The target was a bacterial DUF4440 domain-containing protein.

Target sequence: MNQSTEAAKIPMRFQEAWNTHDMDAFGRLFHPDATFVNRFGSYWRGVNQIVTGHTGIHATIYRDSTLENDAPDVDTIADNAAILHFWSRLSAGDAHPAGPHQIDTLILAVVTLREGEWRIQALENVTLTNPMTGAVRLRS

Starting nanobody (VHH), numbered sequentially rather than by an antibody scheme: QVQLVESGGALVQPGGSLRLSCAASGFDLKFFEMRWYRQAPGKEREWVAGMMPGSDDTSYEDSVKGRFTISRDDARNTVYLQMNSLKPEDTAVYYCNVIIFGDYWGQGTQVTVSS

Here is the predicted structure of the unmutated complex.
């Protein structure tokens, strides 16, 4: 498969792992040395930190959550590397202390092909906010 | 309910040592970044140390590097701050912190370093 086709599937695979709350599948999205910045600014270095942090929230506030990811904008930068930008909608449920709500974020992901597998090398997740107040908002 | 309870603060002489404890309940601390902060009288609360989930990665504010050590006991759901070579400048209320769906803070424990 060419790198553009396989790289473009990563947002859907991310969504599927999140929505099944399968942290082993979630971990397989990432290279062992990947980095992840979540929407609160937590900076996780390596797949162990990424999976452990996500296991915690999937056991608690997001155990009944769902994610809806758009198809990404794909910028191919080498045969083995691409930059993805995609919108992601997180729907939190009753497990969250604030009750059900939605959050829209823009995800940047650098994805690379290593040892025959396209995986995330770096990810940053930016919450859509009002620039005047800092309050979170939805795209629409 | 998420709760953090700090203990171990005391009056100590300069050069002394203390170990602070932060007992966590309502969540498994091993899945979250655990942090220590301190607030000296008349000053803003400042970050002191942090420990990442899923690893032994720790980080420290420059003024405490080499003197303070953060650690955890997953079985007791407790995070510690070992403070060695204490200085009068270390006098503060020490707070344990975690971010889950917001900031959670304990009530703090007073450390006083005075001759």
């Amino acid at each position: 498969m060419n790198q553009s086709t396989e790289a473009a599937k990563i947002p859907m695979r991310f969504q599927e792992a999140w929505n099944t709350h399968d942290m082993d599948a979630f971990g397989r999205l990432f290279h062992p040395d990947a980095t992840f910045v979540n929407r609160f600014g937590s900076y996780w270095r390596g797949v162990n930190q990424i999976v452990t942090g996500h296991t915690g929230i999937h056991a608690t506030i997001y155990r009944d959550s769902t994610l809806e990811n758009d198809a990404p904008d794909v910028d191919t930068i080498a045969d083995n590397a691409a930059i993805l930008h995609f919108w992601s909608r997180l729907s939190a449920g009753d497990a969250h202390p604030a009750g059900p709500h939605q959050i829209d974020t823009l995800i940047l992901a650098v994805v690379t092909l290593r040892e025959g597998e396209w995986r995330i090398q770096a990810l940053e997740n930016v919450t859509l906010t009002n620039p005047m107040t800092g309050a979170v908002r939805l795209r629409s | 309910q998420v709760q953090l309870v700090e203990s171990g603060g005391a009056l100590v002489q300069p050069g002394g040592s203390l170990r602070l404890s932060c007992a966590a309940s309502g969540f498994d601390l091993k899945f979250f970044e655990m942090r220590w902060y301190r607030q000296a009288p008349g000053k803003e609360r400042e970050w002191v140390a942090g420990m990442m989930p899923g690893s032994d990665d720790t980080s420290y504010e420059d003024s405490v590097k080499g003197r303070f050590t953060i650690s955890r006991d997953d079985a007791r759901n407790t995070v510690y701050l070992q403070m060695n070579s204490l200085k009068p400048e270390d006098t503060a209320v020490y707070y344990c912190n975690v971010i889950i769906f917001g900031d959670y803070w304990g009530q703090g424990t007073q450390v006083t370093v005075s001759s």

All structures and changes in binding described here were computational predictions, and none was checked by experiment.

The first variant carried Phe101Trp in CDR3 of the binder, where the starting phenylalanine lay against target residues Ile61, His96 and Pro97. The mutation was predicted to improve binding, and this variant became the reference, the running best on which further mutations were made and judged. Trp101 retained Ile61 and Pro97 but no longer packed against His96. Its broader ring may have covered these nonpolar loop side chains more fully.

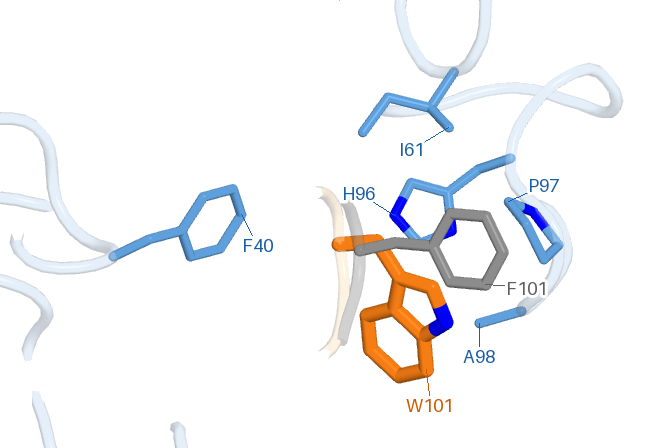
Phe101Trp, with the old side chain in gray, the new one in orange and target residues, including Ile61, His96 and Pro97, in blue. Dashes in these pictures mark polar contacts in a single prediction; the discussion ignores those that don't recur across predictions.

Pro53Trp replaced a CDR2 proline that rested on the target's Trp44 and Thr52. It was predicted to impair binding severely and was dropped. The variant could not be placed reliably on the target, so there were no new contacts to interpret. Probably the indole was too large for the space, and the loop may also have missed the rigidity of proline.

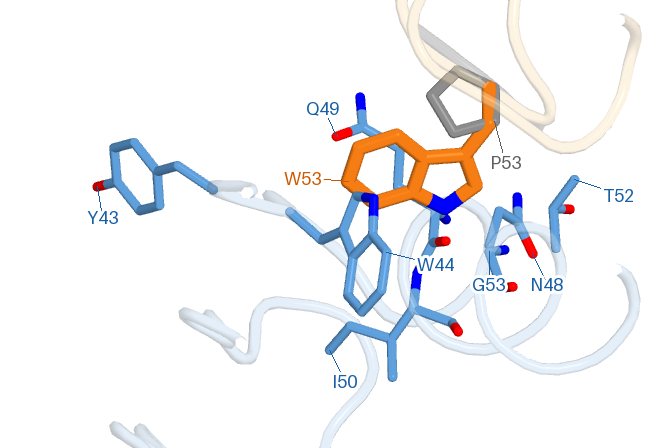
Pro53Trp superimposed on the reference pose, near target Trp44, Gln49 and Thr52.

Ser55Asp changed a CDR2 serine that was hydrogen-bonded to target Gln49. Predicted binding improved, and the reference became Ser55Asp/Phe101Trp. Asp55 kept the hydrogen bond and also packed against Gln49, while the binder's nearby Asp57 gained a salt bridge to target Arg45. A more acidic loop plausibly suited this positively charged spot, with part of the benefit arising through the neighboring residue.

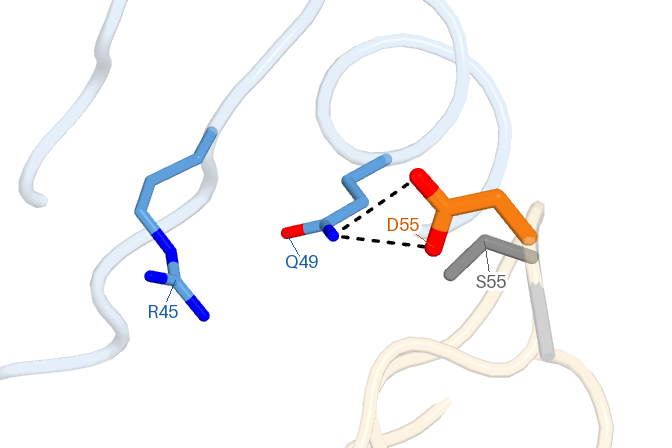
Ser55Asp beside target Arg45 and Gln49.

In CDR3, Ile100Phe replaced an isoleucine that only grazed target Phe40. This mutation was predicted to improve binding and was carried forward, making Ser55Asp/Ile100Phe/Phe101Trp the reference. Phe100 made similarly marginal contact with Phe40, so the contacts did not explain the gain.

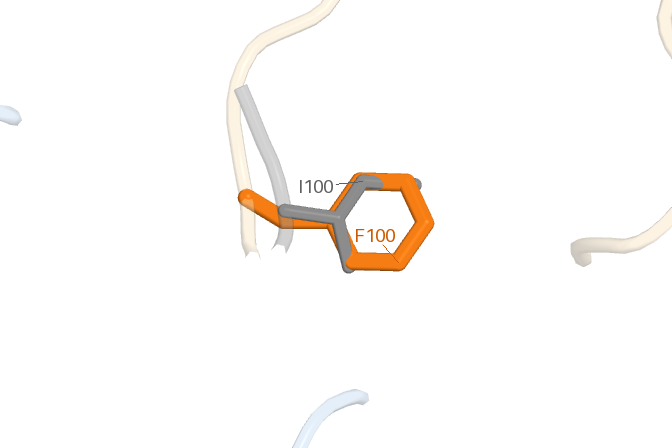
Ile100Phe, with no target residue close enough to be drawn.

Gly54His added a side chain to a CDR2 position that had just brushed target Asn48 and Thr52. A large impairment of binding was predicted, and the reference stood. No dependable model of the complex emerged. The imidazole may have crowded the target helix, or the loop may have needed a backbone shape most accessible to glycine.

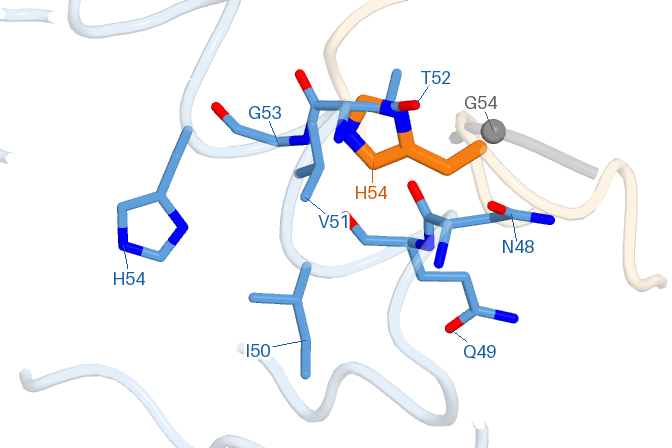
Gly54His overlaid on the reference pose, alongside target Asn48, Gln49 and Thr52.

Met52Asp altered the CDR2 methionine that packed against target Trp44 and Gln49. The variant was set aside because the change was predicted to impair binding strongly. Its position on the target was uncertain. A short, charged side chain was probably a poor substitute for flexible, nonpolar methionine against a tryptophan ring, although the same loop had accepted an aspartate at position 55.

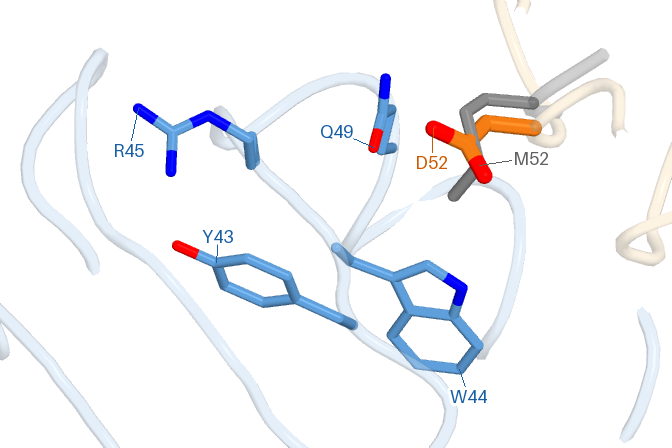
Met52Asp with target Tyr43, Trp44, Arg45 and Gln49.

Asp57Leu exchanged the CDR2 aspartate that formed a salt bridge with target Arg45 and a hydrogen bond with target Gln49. Binding was predicted to be greatly impaired, so Asp57 stayed. Leu57 made only glancing contact with Gln49. Elsewhere, binder Phe32 gained packing against target Ile57, while binder Pro53 lost its packing against target Trp44. The likeliest cause was removal of the carboxylate, whose polar interactions leucine could not reproduce despite its similar shape.

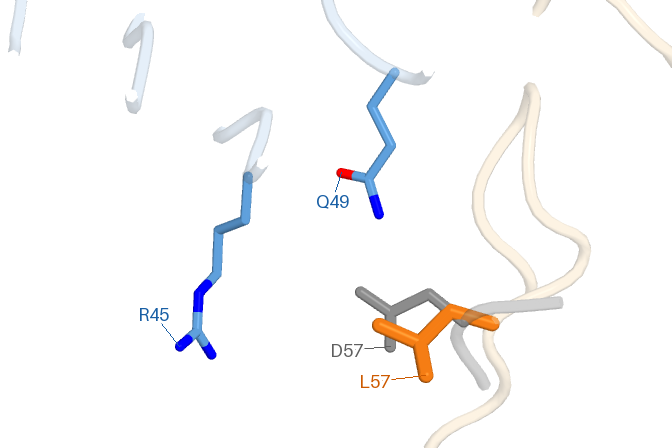
Asp57Leu next to target Arg45 and Gln49.

In CDR1, Phe31Leu replaced a ring lying across Thr52, Thr55 and Gly56 of the target helix. It was predicted to impair binding sharply and was not kept. The computation gave no trustworthy bound arrangement. Glycine leaves a shallow patch on a helix surface, which a flat ring may have covered better than a branched aliphatic side chain could.

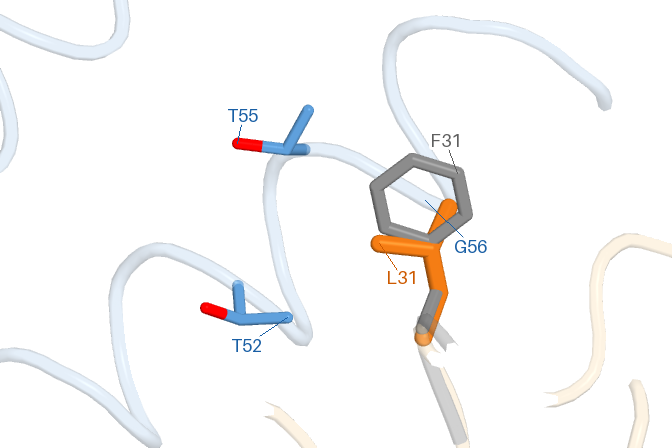
Phe31Leu placed on the reference pose, with target Thr52, Thr55 and Gly56.

Gly54Gln put a flexible polar side chain on the binder glycine that skimmed target Asn48 and Thr52. The prediction was a severe impairment of binding, and glycine was retained. As with histidine, the binder had no reliable placement. This suggested that the difficulty went beyond ring shape and lay in limited room or in the backbone conformation.

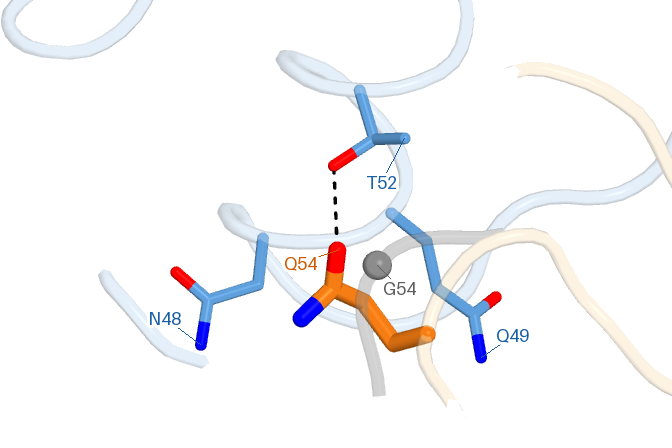
Gly54Gln near target Asn48, Gln49 and Thr52.

Phe31Trp enlarged the binder ring that covered target Thr52, Thr55 and Gly56. This was predicted to impair binding, though less than leucine had, and the reference was unchanged. Trp31 kept Gly56 and reached target Ala59 but left both threonines, while binder Phe32 picked up target Ile57. The larger ring appeared to sit farther along the helix, where the new packing may not have repaid what was lost.

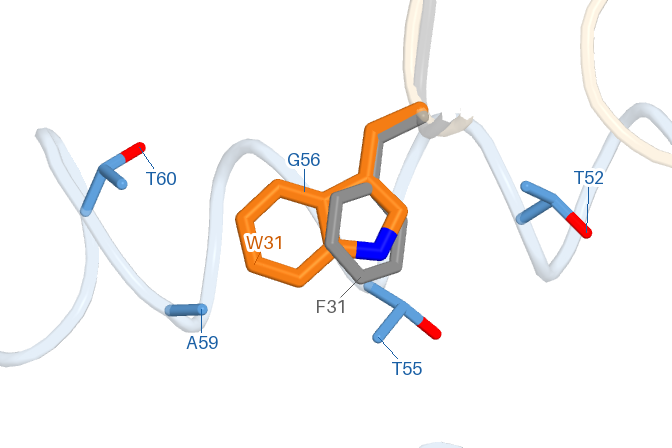
Phe31Trp with target Thr52, Thr55, Gly56 and Ala59.

Trp101Phe restored the starting residue at the CDR3 position where tryptophan rested on target Ile61 and Pro97. The reversion was predicted to impair binding, so Trp101 remained. In this background Phe101 packed against target Phe40, Ile57 and Ile61 and no longer against Pro97. The result agreed with the first variant and suggested that the smaller ring filled this site less well, whichever neighbors it reached.

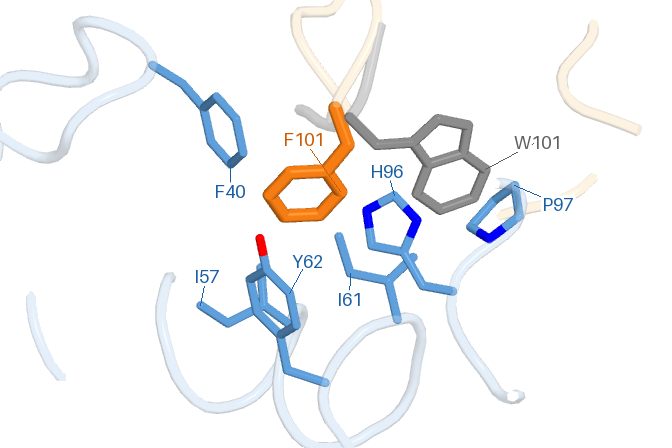
Trp101Phe among target Phe40, Ile57, Ile61 and Pro97.

Trp101Tyr put a phenol in place of the same indole on target Ile61 and Pro97. Predicted binding was essentially unchanged, and the reference kept tryptophan. Tyr101 preserved the packing against both residues. Tyrosine and tryptophan each extend farther than phenylalanine, which may have helped them span the two target loops.

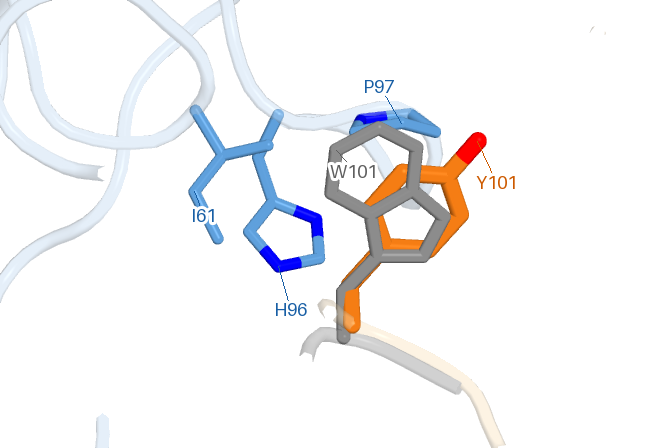
Trp101Tyr beside target Ile61, His96 and Pro97.

Gly54Leu introduced a nonpolar side chain where the binder's glycine lightly touched target Asn48 and Thr52. It was predicted to impair binding and was discarded, although the penalty was smaller than with histidine or glutamine. Leu54 packed against target Thr55, and the binder shifted. Its Phe31 moved from target Thr52 and Thr55 to Ala59 and Thr60, its Phe32 left target Gly56, and its Glu33 gained a hydrogen bond to target Trp44. Leucine apparently fitted only at the cost of disturbing the CDR1 packing.

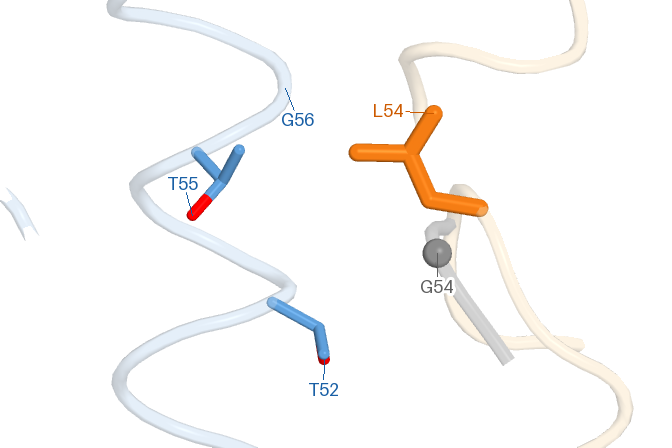
Gly54Leu with the earlier binder overlaid on the new pose, near target Thr52, Thr55 and Gly56.

Phe32Val changed the CDR1 phenylalanine whose packing partner was target Gly56. Modelled binding was impaired, and the mutation was not adopted. Val32 had no persistent contact with the target, probably because it could not reach the helix as the ring had.

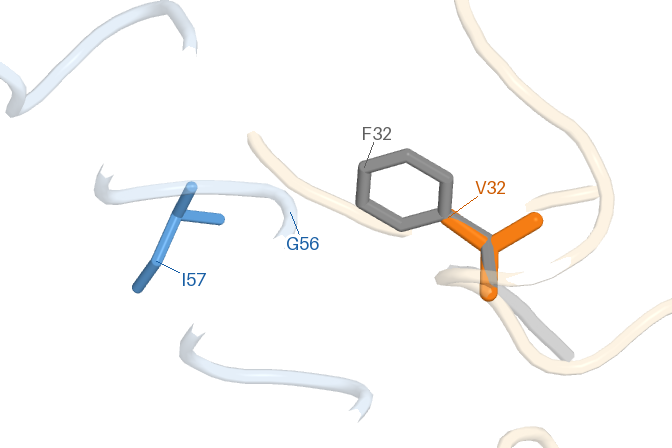
Phe32Val with target Gly56 and Ile57.

Phe31His substituted a smaller, more polar ring for the binder phenylalanine on target Thr52, Thr55 and Gly56. The change was predicted to impair binding heavily, leaving the reference as it was. No convincing bound position was found. Taken with leucine and tryptophan, this implied that neither hydrophobicity nor a ring was enough, and that the patch favored a nonpolar ring of phenylalanine's size.

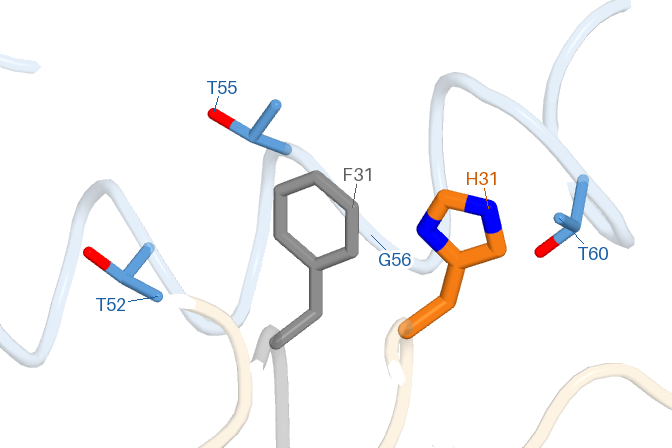
Phe31His alongside target Thr52, Thr55, Gly56 and Thr60.

Phe32Leu placed a longer aliphatic side chain than valine at the binder position that leaned on target Gly56. Severely impaired binding was predicted, and Phe32 was kept. Leu32 also failed to hold contact with the target, consistent with a need for the ring's reach and flat face. The contacts did not show why leucine fared worse than valine.

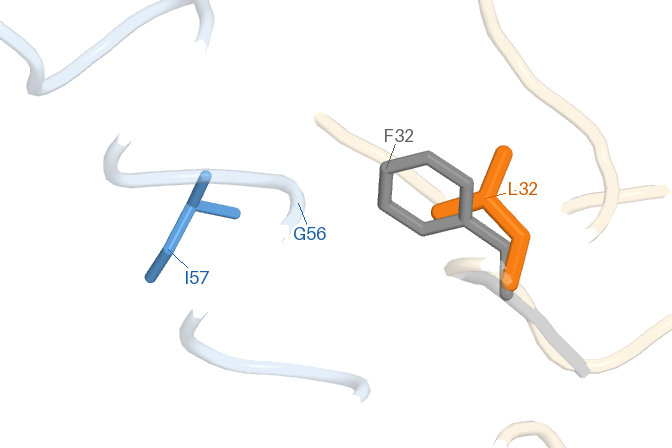
Phe32Leu near target Gly56 and Ile57.

Phe32Ser swapped the same ring on target Gly56 for a small polar side chain. It was predicted to impair binding, less severely than leucine, and was dropped. Ser32 made no stable contact with the target. Polar and aliphatic replacements had thus behaved alike in losing Gly56, pointing to the missing ring as the probable shared cause.

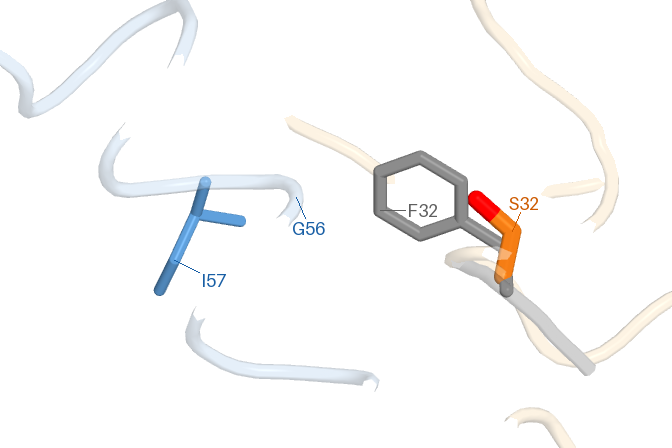
Phe32Ser beside target Gly56 and Ile57.

Pro53Thr put a residue of similar size in place of the binder proline that sat against target Trp44 and Thr52. The mutation was predicted to impair binding greatly and was rejected. Thr53 kept Thr52 but lost Trp44, and the salt bridge from binder Asp57 to target Arg45 disappeared. Since both a small and a bulky replacement had fared badly, proline probably helped hold CDR2 in a shape that positioned its neighbors.

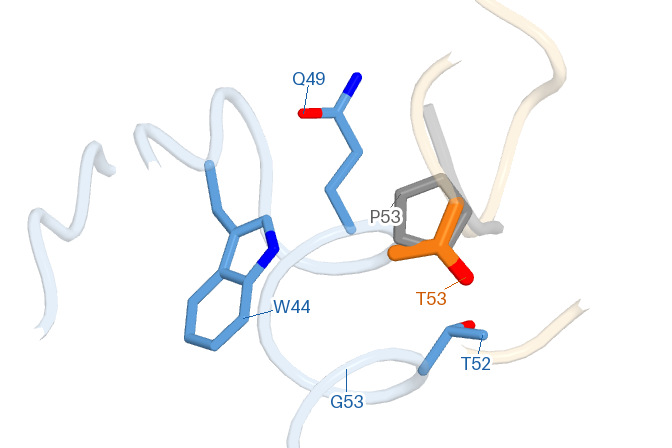
Pro53Thr with target Trp44, Gln49, Thr52 and Gly53.

The best design overall was Ser55Asp/Ile100Phe/Phe101Trp. It was predicted to bind far better than the starting nanobody, and its interface was modelled with moderate confidence.

Final sequence: QVQLVESGGALVQPGGSLRLSCAASGFDLKFFEMRWYRQAPGKEREWVAGMMPGDDDTSYEDSVKGRFTISRDDARNTVYLQMNSLKPEDTAVYYCNVIFWGDYWGQGTQVTVSS

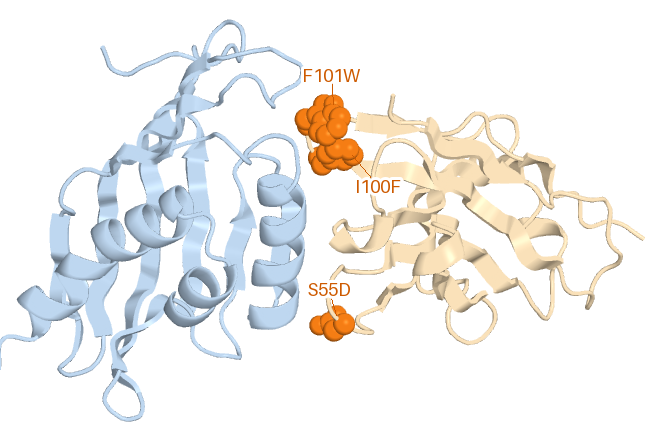
The whole final complex, with the target in pale blue, the binder in pale orange and the Ser55Asp/Ile100Phe/Phe101Trp side chains as orange spheres.

Against this target, the predictions favored aromatic packing from CDR1 and CDR3 together with a partly acidic CDR2. In CDR1, phenylalanine was preferred both at position 31, across target Thr52, Thr55 and Gly56, and at position 32, against Gly56. In CDR3, tryptophan or tyrosine at position 101 suited target Ile61 and Pro97, and phenylalanine was favored over isoleucine at position 100 for no evident contact reason. In CDR2, the favored arrangement had nonpolar Met52 and Pro53 against target Trp44, glycine at position 54, and aspartates at 55 and 57 hydrogen-bonded to target Gln49, with Asp57 also paired with target Arg45. The predictions argued against placing a charge at 52, replacing Pro53, adding bulk at 54, making 57 nonpolar, returning 101 to phenylalanine, or exchanging either CDR1 phenylalanine for any of the alternatives tried.